Substitutions in a Minibinder against a MarR Family Transcriptional Regulator

The target is a MarR family winged helix-turn-helix transcriptional regulator from Actinomycetospora, and the binder is a 63-residue minibinder.

Target sequence: MERLARQVRELIVASDHYRQTMAAGLRIGISESAVLGHLLHNGRQTPSVIAARVGLTPASTTALLDRLAGAQLVRRMPNPHDRRSVLVELTDLGRSGVEEMYTMFAIDIDAALDQADPRLREEPELREALTDLLGRMAAALRERSGDRRGIEEALAEAHEAPGPGTDEAGRPDGPDDEAAGEVGDDDRHRRSG

Starting binder sequence: LPESFKGMPPEMQERFEKIGEKLMKVAKKQAAEAGDDDVSEEELKKRVDFALAILAYYYAQLL

Modelled complex:
Amino acid sequence: MERLARQVRELIVASDHYRQTMAAGLRIGISESAVLGHLLHNGRQTPSVIAARVGLTPASTTALLDRLAGAQLVRRMPNPHDRRSVLVELTDLGRSGVEEMYTMFAIDIDAALDQADPRLREEPELREALTDLLGRMAAALRERSGDRRGIEEALAEAHEAPGPGTDEAGRPDGPDDEAAGEVGDDDRHRRSG
Amino acid sequence: LPESFKGMPPEMQERFEKIGEKLMKVAKKQAAEAGDDDVSEEELKKRVDFALAILAYYYAQLL
């Protein structure tokens, strides 16, 4: 038990160092990542659903979507169910790009399996048990921190909502009208979803 | 690759270069399907480099 807890802590530290390295070289906010993961997982969505998911104002969401569209990762299309709104979806480039990132992550996990007990590669039930354990650990940590998302959401979730306020001087769609709000209220209270 | 990638280890830069080559093919096809097949190679490269910057941050969030 003590050795397992130490290894989990070391994984968290390694992840934090990797993220710090990537963030230092990039001027990209967490919001872009959250939108890409949300669209991959949930399909096309309205800008207001996206804004609620990532905790941004309507103006900030428009600027973010403009940046993603400028990168050719998303596009806007007419909403067949509501002419007053549009749907946002991943393009082929966006989907391929996100899939390549998952593939790169999977290759790194696979390389770790090559150096681990061969049973982890050979026995699907053992891998499933490990996956379940990791999911239960994540859920326990979320519960202790007041994040009440369930185990299934933890296993399925690609991203967490980003923090507010990574606006750029882009092309805002209109005057700032910030009611759409952040994900939750300051803000680790979530209803079970 | 984006200029911001200079801080990455060389092996990570190489991995993103390979991904960029794959995404250039997708970007060319996507532009052609959108009727924008006059786009220069240089402009497509800029689009893919911008996309790679966003995607690298996405990758970092998977960890």

Every structure and every effect on binding described here was computed, not measured.

The first variant carried a single substitution, Phe16Ala, in helix 1 of the binder. In the starting design, Phe16 packed against the target's Met22, Met101 and Met104. The variant was a poorer predicted binder, so Phe16 was kept. No dependable contacts could be read for Ala16. The likely reason is size: alanine is too small to replace the broad hydrophobic surface that phenylalanine offers to three methionines.

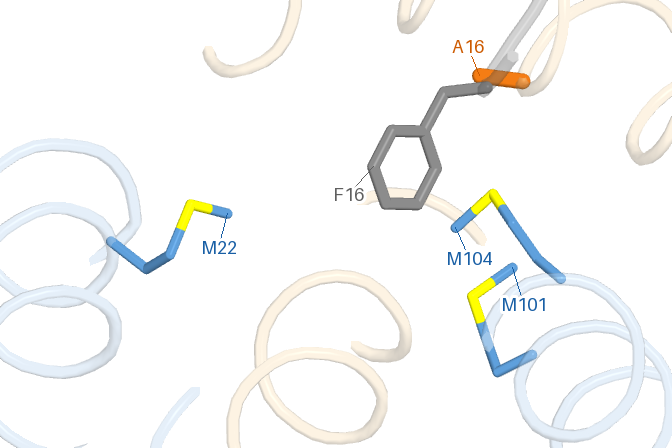
Phe16Ala, with the old side chain in gray, the new one in orange and the target's Met22, Met101 and Met104 in blue. Only one of the repeated predictions is pictured each time, with dashes for its possible hydrogen bonds; some don't hold up in repeat predictions, and the text doesn't count them.

The next variant combined Phe50His/Ile54Met/Ala56Val/Tyr59Phe, all in helix 2. Phe50 had packed on the target's Gly70 and Ala71, and Ile54 on Ile28, Leu68 and Leu73. Ala56 made only marginal contact. Tyr59 lay against Tyr18, Met101, Met104 and Phe105 and hydrogen-bonded to Asp108. Together the four were predicted to be harmful, and none was kept. The modelled complex was too uncertain to show new contacts. One plausible factor is that Phe59 has no hydroxyl with which to keep the bond to Asp108, but the four effects cannot be separated.

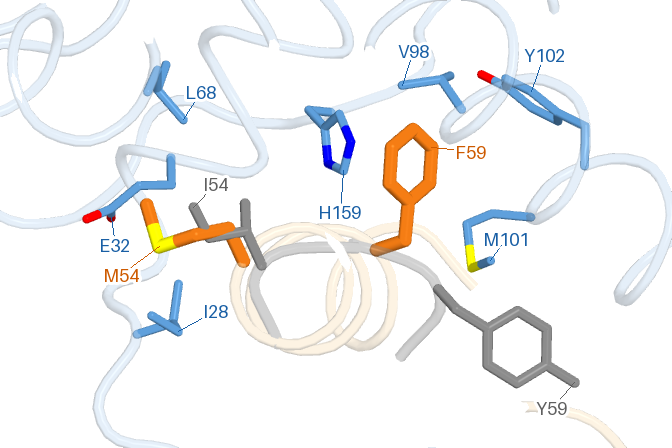
Tyr59Phe and Ile54Met, with the variant laid onto the earlier design's pose, near the target's Ile28, Leu68, Met101 and Tyr102.

Phe5Gln/Ala53Gln/Tyr59Glu/Leu63Asp followed, again made on the starting design. Phe5, in the N-terminal loop, had packed on the target's Leu26, which Ala53 only grazed along with Ile28. Tyr59 had the contacts already described, and Leu63, at the C-terminal end, packed on Tyr18 and Phe105. This variant too was a poorer predicted binder, and the working design stayed as it was. Its contacts could not be assigned reliably. Glu59 would probably have brought a negative charge towards the target's Asp108, which is also negative.

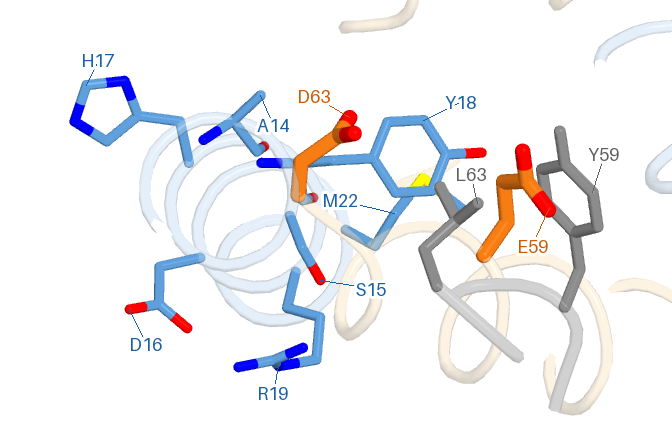
Tyr59Glu and Leu63Asp, with the variant laid onto the earlier design's pose, near the target's Ser15, Tyr18, Arg19 and Met22.

Leu55Gln was tested alone. Leu55 sits in helix 2, where it packed on the target's Gly97, Val98 and Met101. The substitution was predicted to be harmful and was dropped. Although no trustworthy pose emerged for Gln55, the chemistry suggests a reason: a polar amide is a weaker match than leucine for a patch containing valine and methionine.

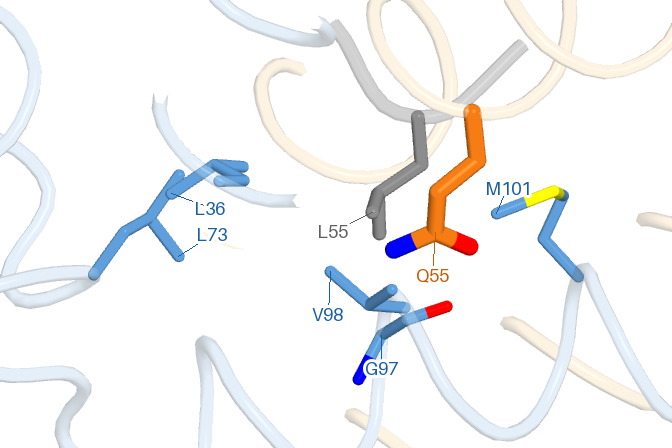
Leu55Gln beside the target's Leu36, Leu73, Gly97, Val98 and Met101.

Another single substitution, Leu63Phe, changed the binder's last residue, whose leucine had packed on the target's Tyr18 and Phe105. It was predicted to be very helpful, a large improvement, and Phe63 was carried forward. The new side chain still packed on Tyr18 and Phe105 and also reached Ser15, to which the backbone of Phe63 now hydrogen-bonded. A larger aromatic ring probably suits a site lined by two aromatic residues.

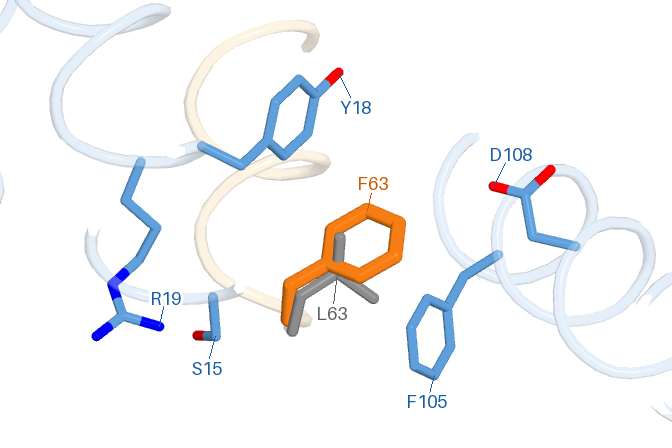
Leu63Phe near the target's Ser15, Tyr18, Arg19, Phe105 and Asp108.

On this new working design, Phe50Tyr/Ala51Leu/Tyr58Met/Ala60Ile altered four positions in helix 2. Phe50 had packed on the target's Gly70 and Ala71, and Ala51 on Leu73. Tyr58 had packed on Ser33, Leu36, Val98, Met101 and Tyr102, with a hydrogen bond to Tyr102, while Ala60 touched Tyr18, Arg19 and Met22. The variant was a better predicted binder, and all four substitutions were carried forward. Tyr50 now packed on Ile28, Leu68, Ala71 and Leu73 and hydrogen-bonded to Glu32; Leu51 added Leu93. Met58 gave up the bond to Tyr102, and Ile60 kept its neighbors. The wider contacts at 50 and 51 may account for the gain, though no substitution was isolated.

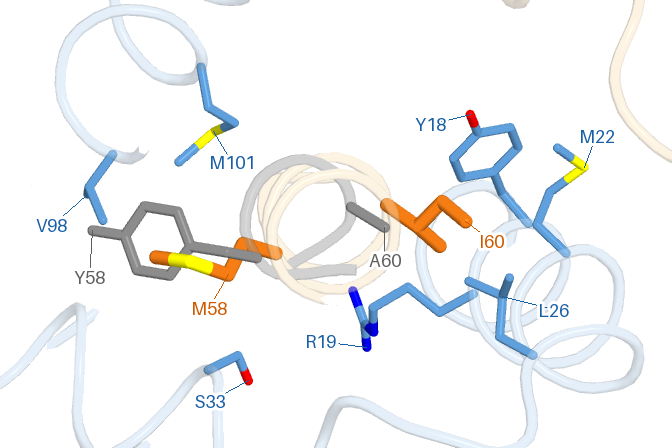
Tyr58Met and Ala60Ile near the target's Tyr18, Arg19, Met22, Ser33, Val98 and Met101.

Met8Ile/Leu23Met/Ala34Val/Ile54Glu came next. Met8 made slight contact with the target's Met22, Leu23 packed on Leu93, Ser96 and Gly97, and Ala34 had no steady contact. Ile54 packed on Glu32, Ser33 and Leu36. The combination was predicted to be very harmful, and the working design was left unchanged. Ile8 packed on Met22, and Met23 kept all of leucine's contacts, but Glu54 lost Ser33 and Leu36 and sat close to Glu32. Repulsion between those two negative charges is a likely contributor.

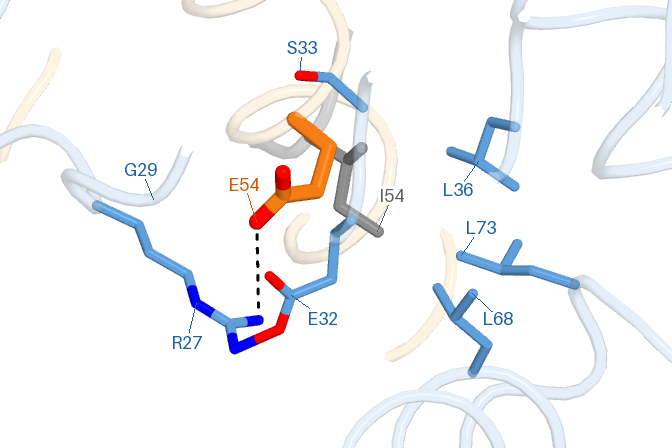
Ile54Glu near the target's Glu32, Ser33, Leu36, Leu68 and Leu73.

Ser4Val/Glu33Lys/Ala34Lys joined one loop substitution to two in helix 1. Ser4 lay at the margin of the target's Gly25 and Leu26, Glu33 was near the like-charged Asp92, and Ala34 touched nothing steadily. Here the prediction was much poorer binding, and none of the three was retained. The modelled pose shifted, Val4 and Lys33 had no steady contact, and Lys34 only brushed Asp114. Removing the like charge near Asp92 might have been expected to help, so the contacts do not fully explain the size of the loss.

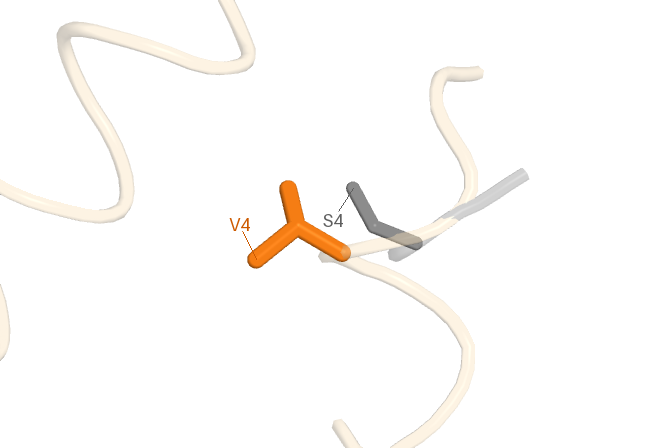
Ser4Val, with the old binder laid onto the new pose and no target residue close enough to be drawn.

In Glu33Gln/Ala56Val/Gln61Ile/Leu62Phe, Glu33 again started near the target's Asp92, and Ala56 barely met Leu26. Gln61 packed on Arg19, and Leu62 on Met101, Tyr102 and Phe105. The variant was a far poorer predicted binder, and the working design stood. Ile61 still packed on Arg19, but Phe62 kept only Phe105, and neighboring Phe63 lost its backbone hydrogen bond to Ser15 and its packing on Tyr18. The bulkier Phe62 may have disturbed this end of the binder.

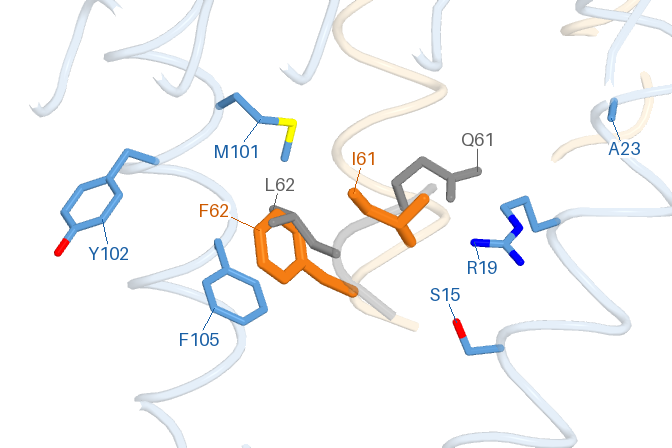
Leu62Phe and Gln61Ile near the target's Ser15, Arg19, Met101, Tyr102 and Phe105.

Arg15Tyr/Arg47Ser/Leu55Lys replaced two basic residues and introduced another. Arg15 had formed a salt bridge with the target's Asp108, hydrogen-bonded to the backbone of Met104 and packed on that residue. Arg47 packed on Ala71 and Gln72, and Leu55 on Gly97, Val98 and Met101. The set was predicted to be harmful, and none of it was adopted. Tyr15 packed on Thr103, Met104 and Ile107, and Ser47 and Lys55 made new hydrogen bonds to the target's backbone. Those bonds may not have offset the lost salt bridge, which uncharged tyrosine cannot form.

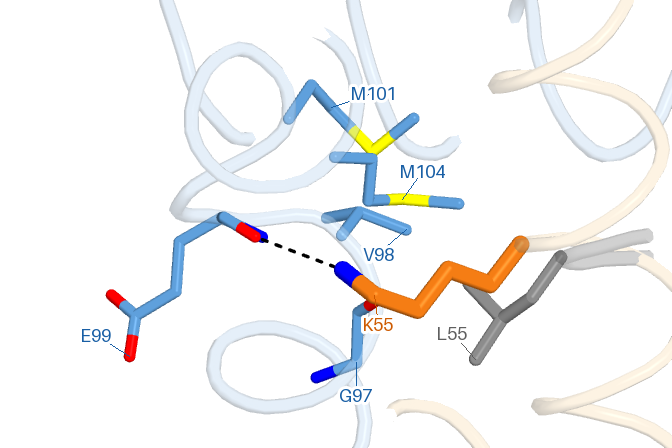
Leu55Lys near the target's Gly97, Val98, Glu99, Met101 and Met104.

Three helix 2 residues changed in Tyr50Lys/Ile60Ala/Gln61Asn. Tyr50 had packed on the target's Ile28, Leu68, Ala71 and Leu73 and bonded to Glu32; Ile60 packed on Tyr18, Arg19 and Met22, and Gln61 on Arg19. Predicted binding fell a long way, and the working design kept all three original residues. Lys50 lost the tyrosine's contacts and lay near Arg67, Ala60 kept only Arg19, and Asn61 scarcely touched it. Placing one positive charge near another at position 50 probably contributed.

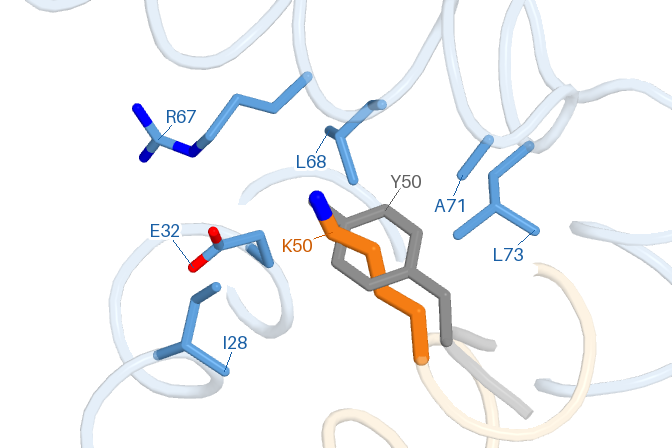
Tyr50Lys near the target's Ile28, Glu32, Arg67, Leu68, Ala71 and Leu73.

Val26Thr/Gln30Glu/Tyr50Gly/Leu55Thr spanned both helices. Val26 had packed on the target's Asp92, Leu93 and Ser96. Gln30 hydrogen-bonded to Thr91 and to the backbone of Gln72, Asp92 and Leu93. Tyr50 and Leu55 had the contacts given above. Predicted to be very harmful as a group, these substitutions were discarded. Thr26 and Thr55 each kept part of the old packing, and Glu30 gained a salt bridge with Arg75 but also sat near Asp92. Gly50 touched nothing steadily; having no side chain, it probably left the tyrosine's site empty.

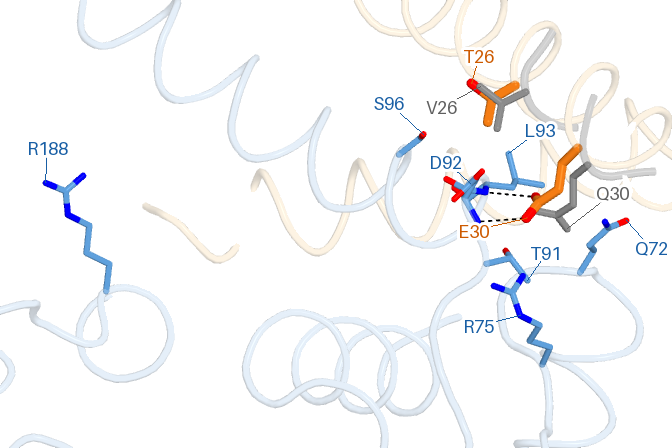
Gln30Glu and Val26Thr near the target's Gln72, Arg75, Thr91, Asp92, Leu93 and Ser96.

Ile19Met was then tried by itself in helix 1, where Ile19 packed on the target's Glu100 and Met104. It was predicted to be harmless, with binding about the same, and it was not carried forward. Met19 packed on the same two residues. Both side chains are hydrophobic and similar in bulk, which probably explains the close match.

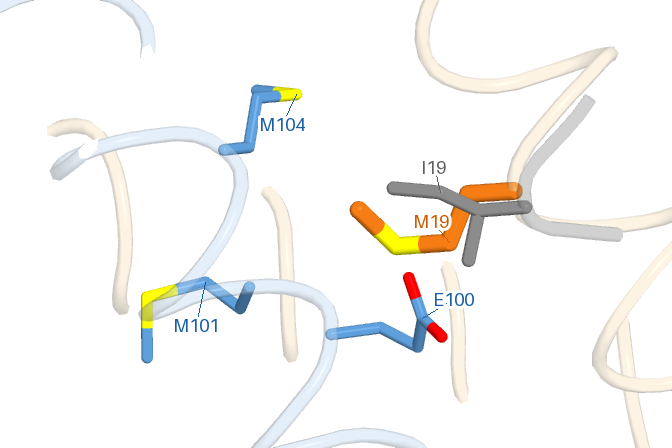
Ile19Met near the target's Glu100, Met101 and Met104.

Ser4Gln/Ile19Met/Leu62Gln included that substitution again. Ser4 touched the target's Gly25 and Leu26 only lightly, Ile19 packed on Glu100 and Met104, and Leu62 on Met101, Tyr102 and Phe105. This was a better predicted binder, and all three substitutions entered the working design. Gln4 packed on Leu26 and Arg27 and hydrogen-bonded to the backbone of Arg27, while Met19 and Gln62 kept their predecessors' neighbors. As Ile19Met alone had made no difference, the gain more likely involves Gln4, Gln62 or the combination; the longer, polar Gln4 offers the clearest new contact.

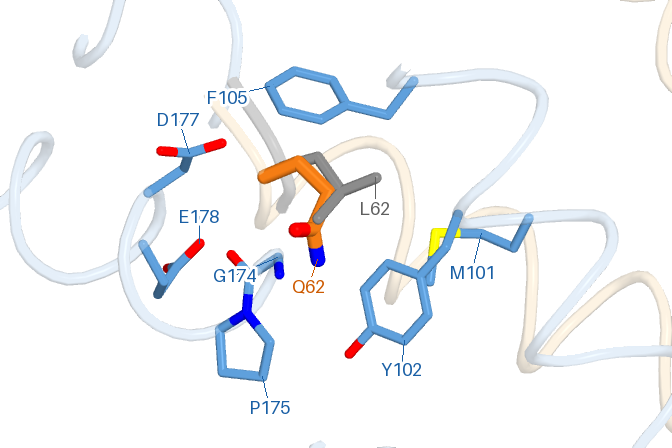
Leu62Gln near the target's Met101, Tyr102, Phe105, Asp177 and Glu178.

Leu23Ile/Arg47Phe/Leu51Ile was built on that design. Leu23 packed on the target's Leu93, Ser96 and Gly97, Arg47 on Ala71 and Gln72, and Leu51 on Leu73 and Leu93. The outcome was a far poorer predicted binder, and the three were rejected. Phe47 and Ile51 kept the contacts of the residues they replaced, whereas Ile23 only skimmed Leu93 and Gly97. The differently branched isoleucine may fill that site less well, but the contacts alone do not account for so large a drop.

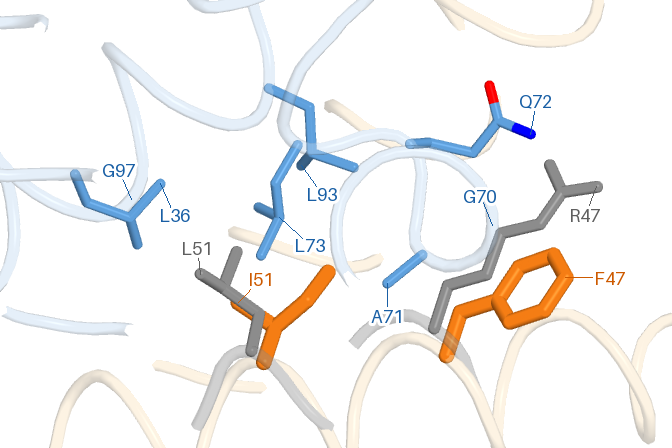
Leu51Ile and Arg47Phe near the target's Ala71, Gln72, Leu73, Leu93 and Gly97.

Tyr50Phe/Ile60Ala/Gln62Leu/Phe63Leu returned positions 50, 60, 62 and 63 to their starting residues. Tyr50 packed on the target's Ile28, Leu68, Ala71 and Leu73; Ile60 on Tyr18, Arg19, Met22 and Ala23; Gln62 on Met101, Tyr102 and Phe105; and Phe63 on Tyr18 and Phe105, with its backbone bonded to Ser15. The reversal was predicted to be harmful, and the working design was retained. Leu62 and Leu63 kept the listed contacts, but Phe50 lost Ile28 and Leu68, and Ala60 lost Tyr18 and Ala23. The smaller Ala60 probably covers less of the target.

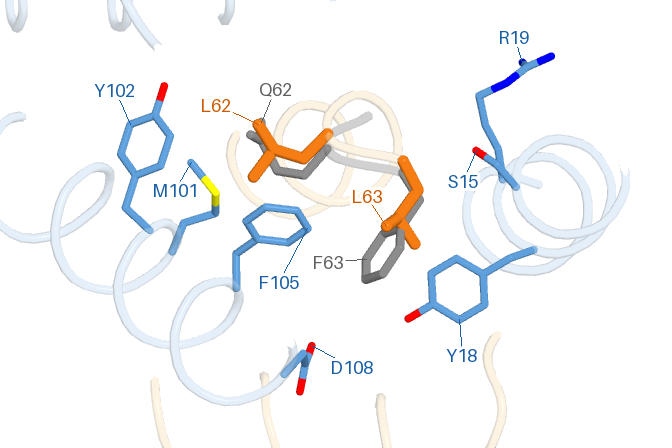
Phe63Leu and Gln62Leu near the target's Ser15, Tyr18, Met101, Tyr102 and Phe105.

Gln4Asn/Met8Ser/Arg47Glu changed two loop residues and one in helix 2. Gln4 packed on the target's Leu26 and Arg27 and bonded to the latter's backbone, Met8 packed on Met22 and Leu26, and Arg47 on Ala71 and Gln72. The variant was predicted to bind about as well as the working design, which was left as it was. Asn4 kept only Leu26, Ser8 had no steady contact, and Glu47 kept both of arginine's neighbors. The contacts do not show why the losses in the loop carried no predicted cost; small gains elsewhere, such as a hydrogen bond from Tyr50 to Glu32, may have balanced them.

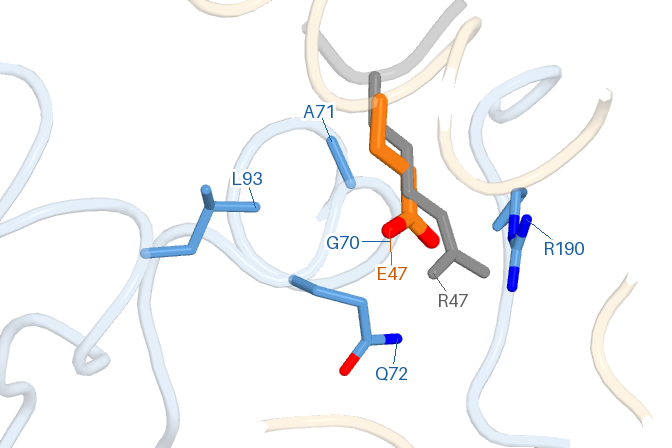
Arg47Glu near the target's Gly70, Ala71, Gln72 and Leu93.

The best design overall was therefore the one that had gained Gln4, Met19 and Gln62, on top of Tyr50, Leu51, Met58, Ile60 and Phe63. It is a far better predicted binder than the starting design.

Final binder sequence: LPEQFKGMPPEMQERFEKMGEKLMKVAKKQAAEAGDDDVSEEELKKRVDYLLAILAYMYIQQF

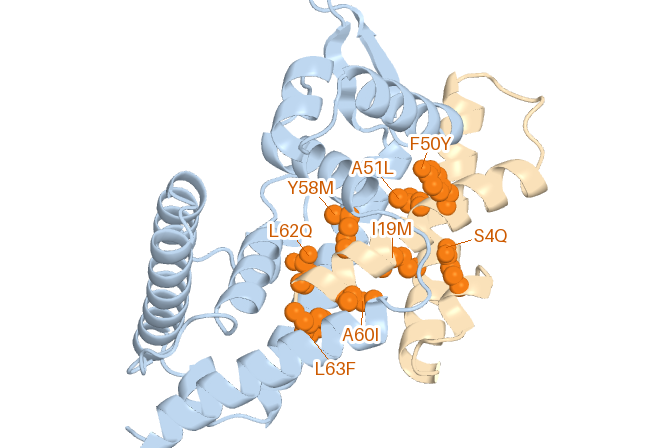
The whole final complex, with the target in pale blue, the binder in pale orange and the side chains that differ from the start as orange spheres.

For this target, the predictions favor a mostly hydrophobic two-helix face with polar and charged contacts around it. The best-supported positions are those tested alone: a large aromatic at 16, against the target's methionines; leucine rather than glutamine at 55; and phenylalanine rather than leucine at 63, beside Tyr18 and Phe105. Position 19 accepts isoleucine or methionine equally well.

Other lessons are less certain because substitutions came together. Tyrosine at 50 and isoleucine at 60 belonged to a favored set, and every later replacement of either came in a disfavored one. Leucine at 23, isoleucine at 54 and tyrosine at 59 also look worth keeping. Glutamine suits position 4, though asparagine appeared in a variant predicted to be equivalent. Arg15 and Lys22 pair with the target's Asp108 and Glu100, but Lys22 was never tested.

What to avoid, on these predictions, is a polar side chain at 55, a small one at 16, and probably a positive charge at 50 near Arg67 or a negative one at 54 near Glu32. Glu33 remains an open question: it sits near Asp92, yet both variants that replaced it were predicted to be much worse.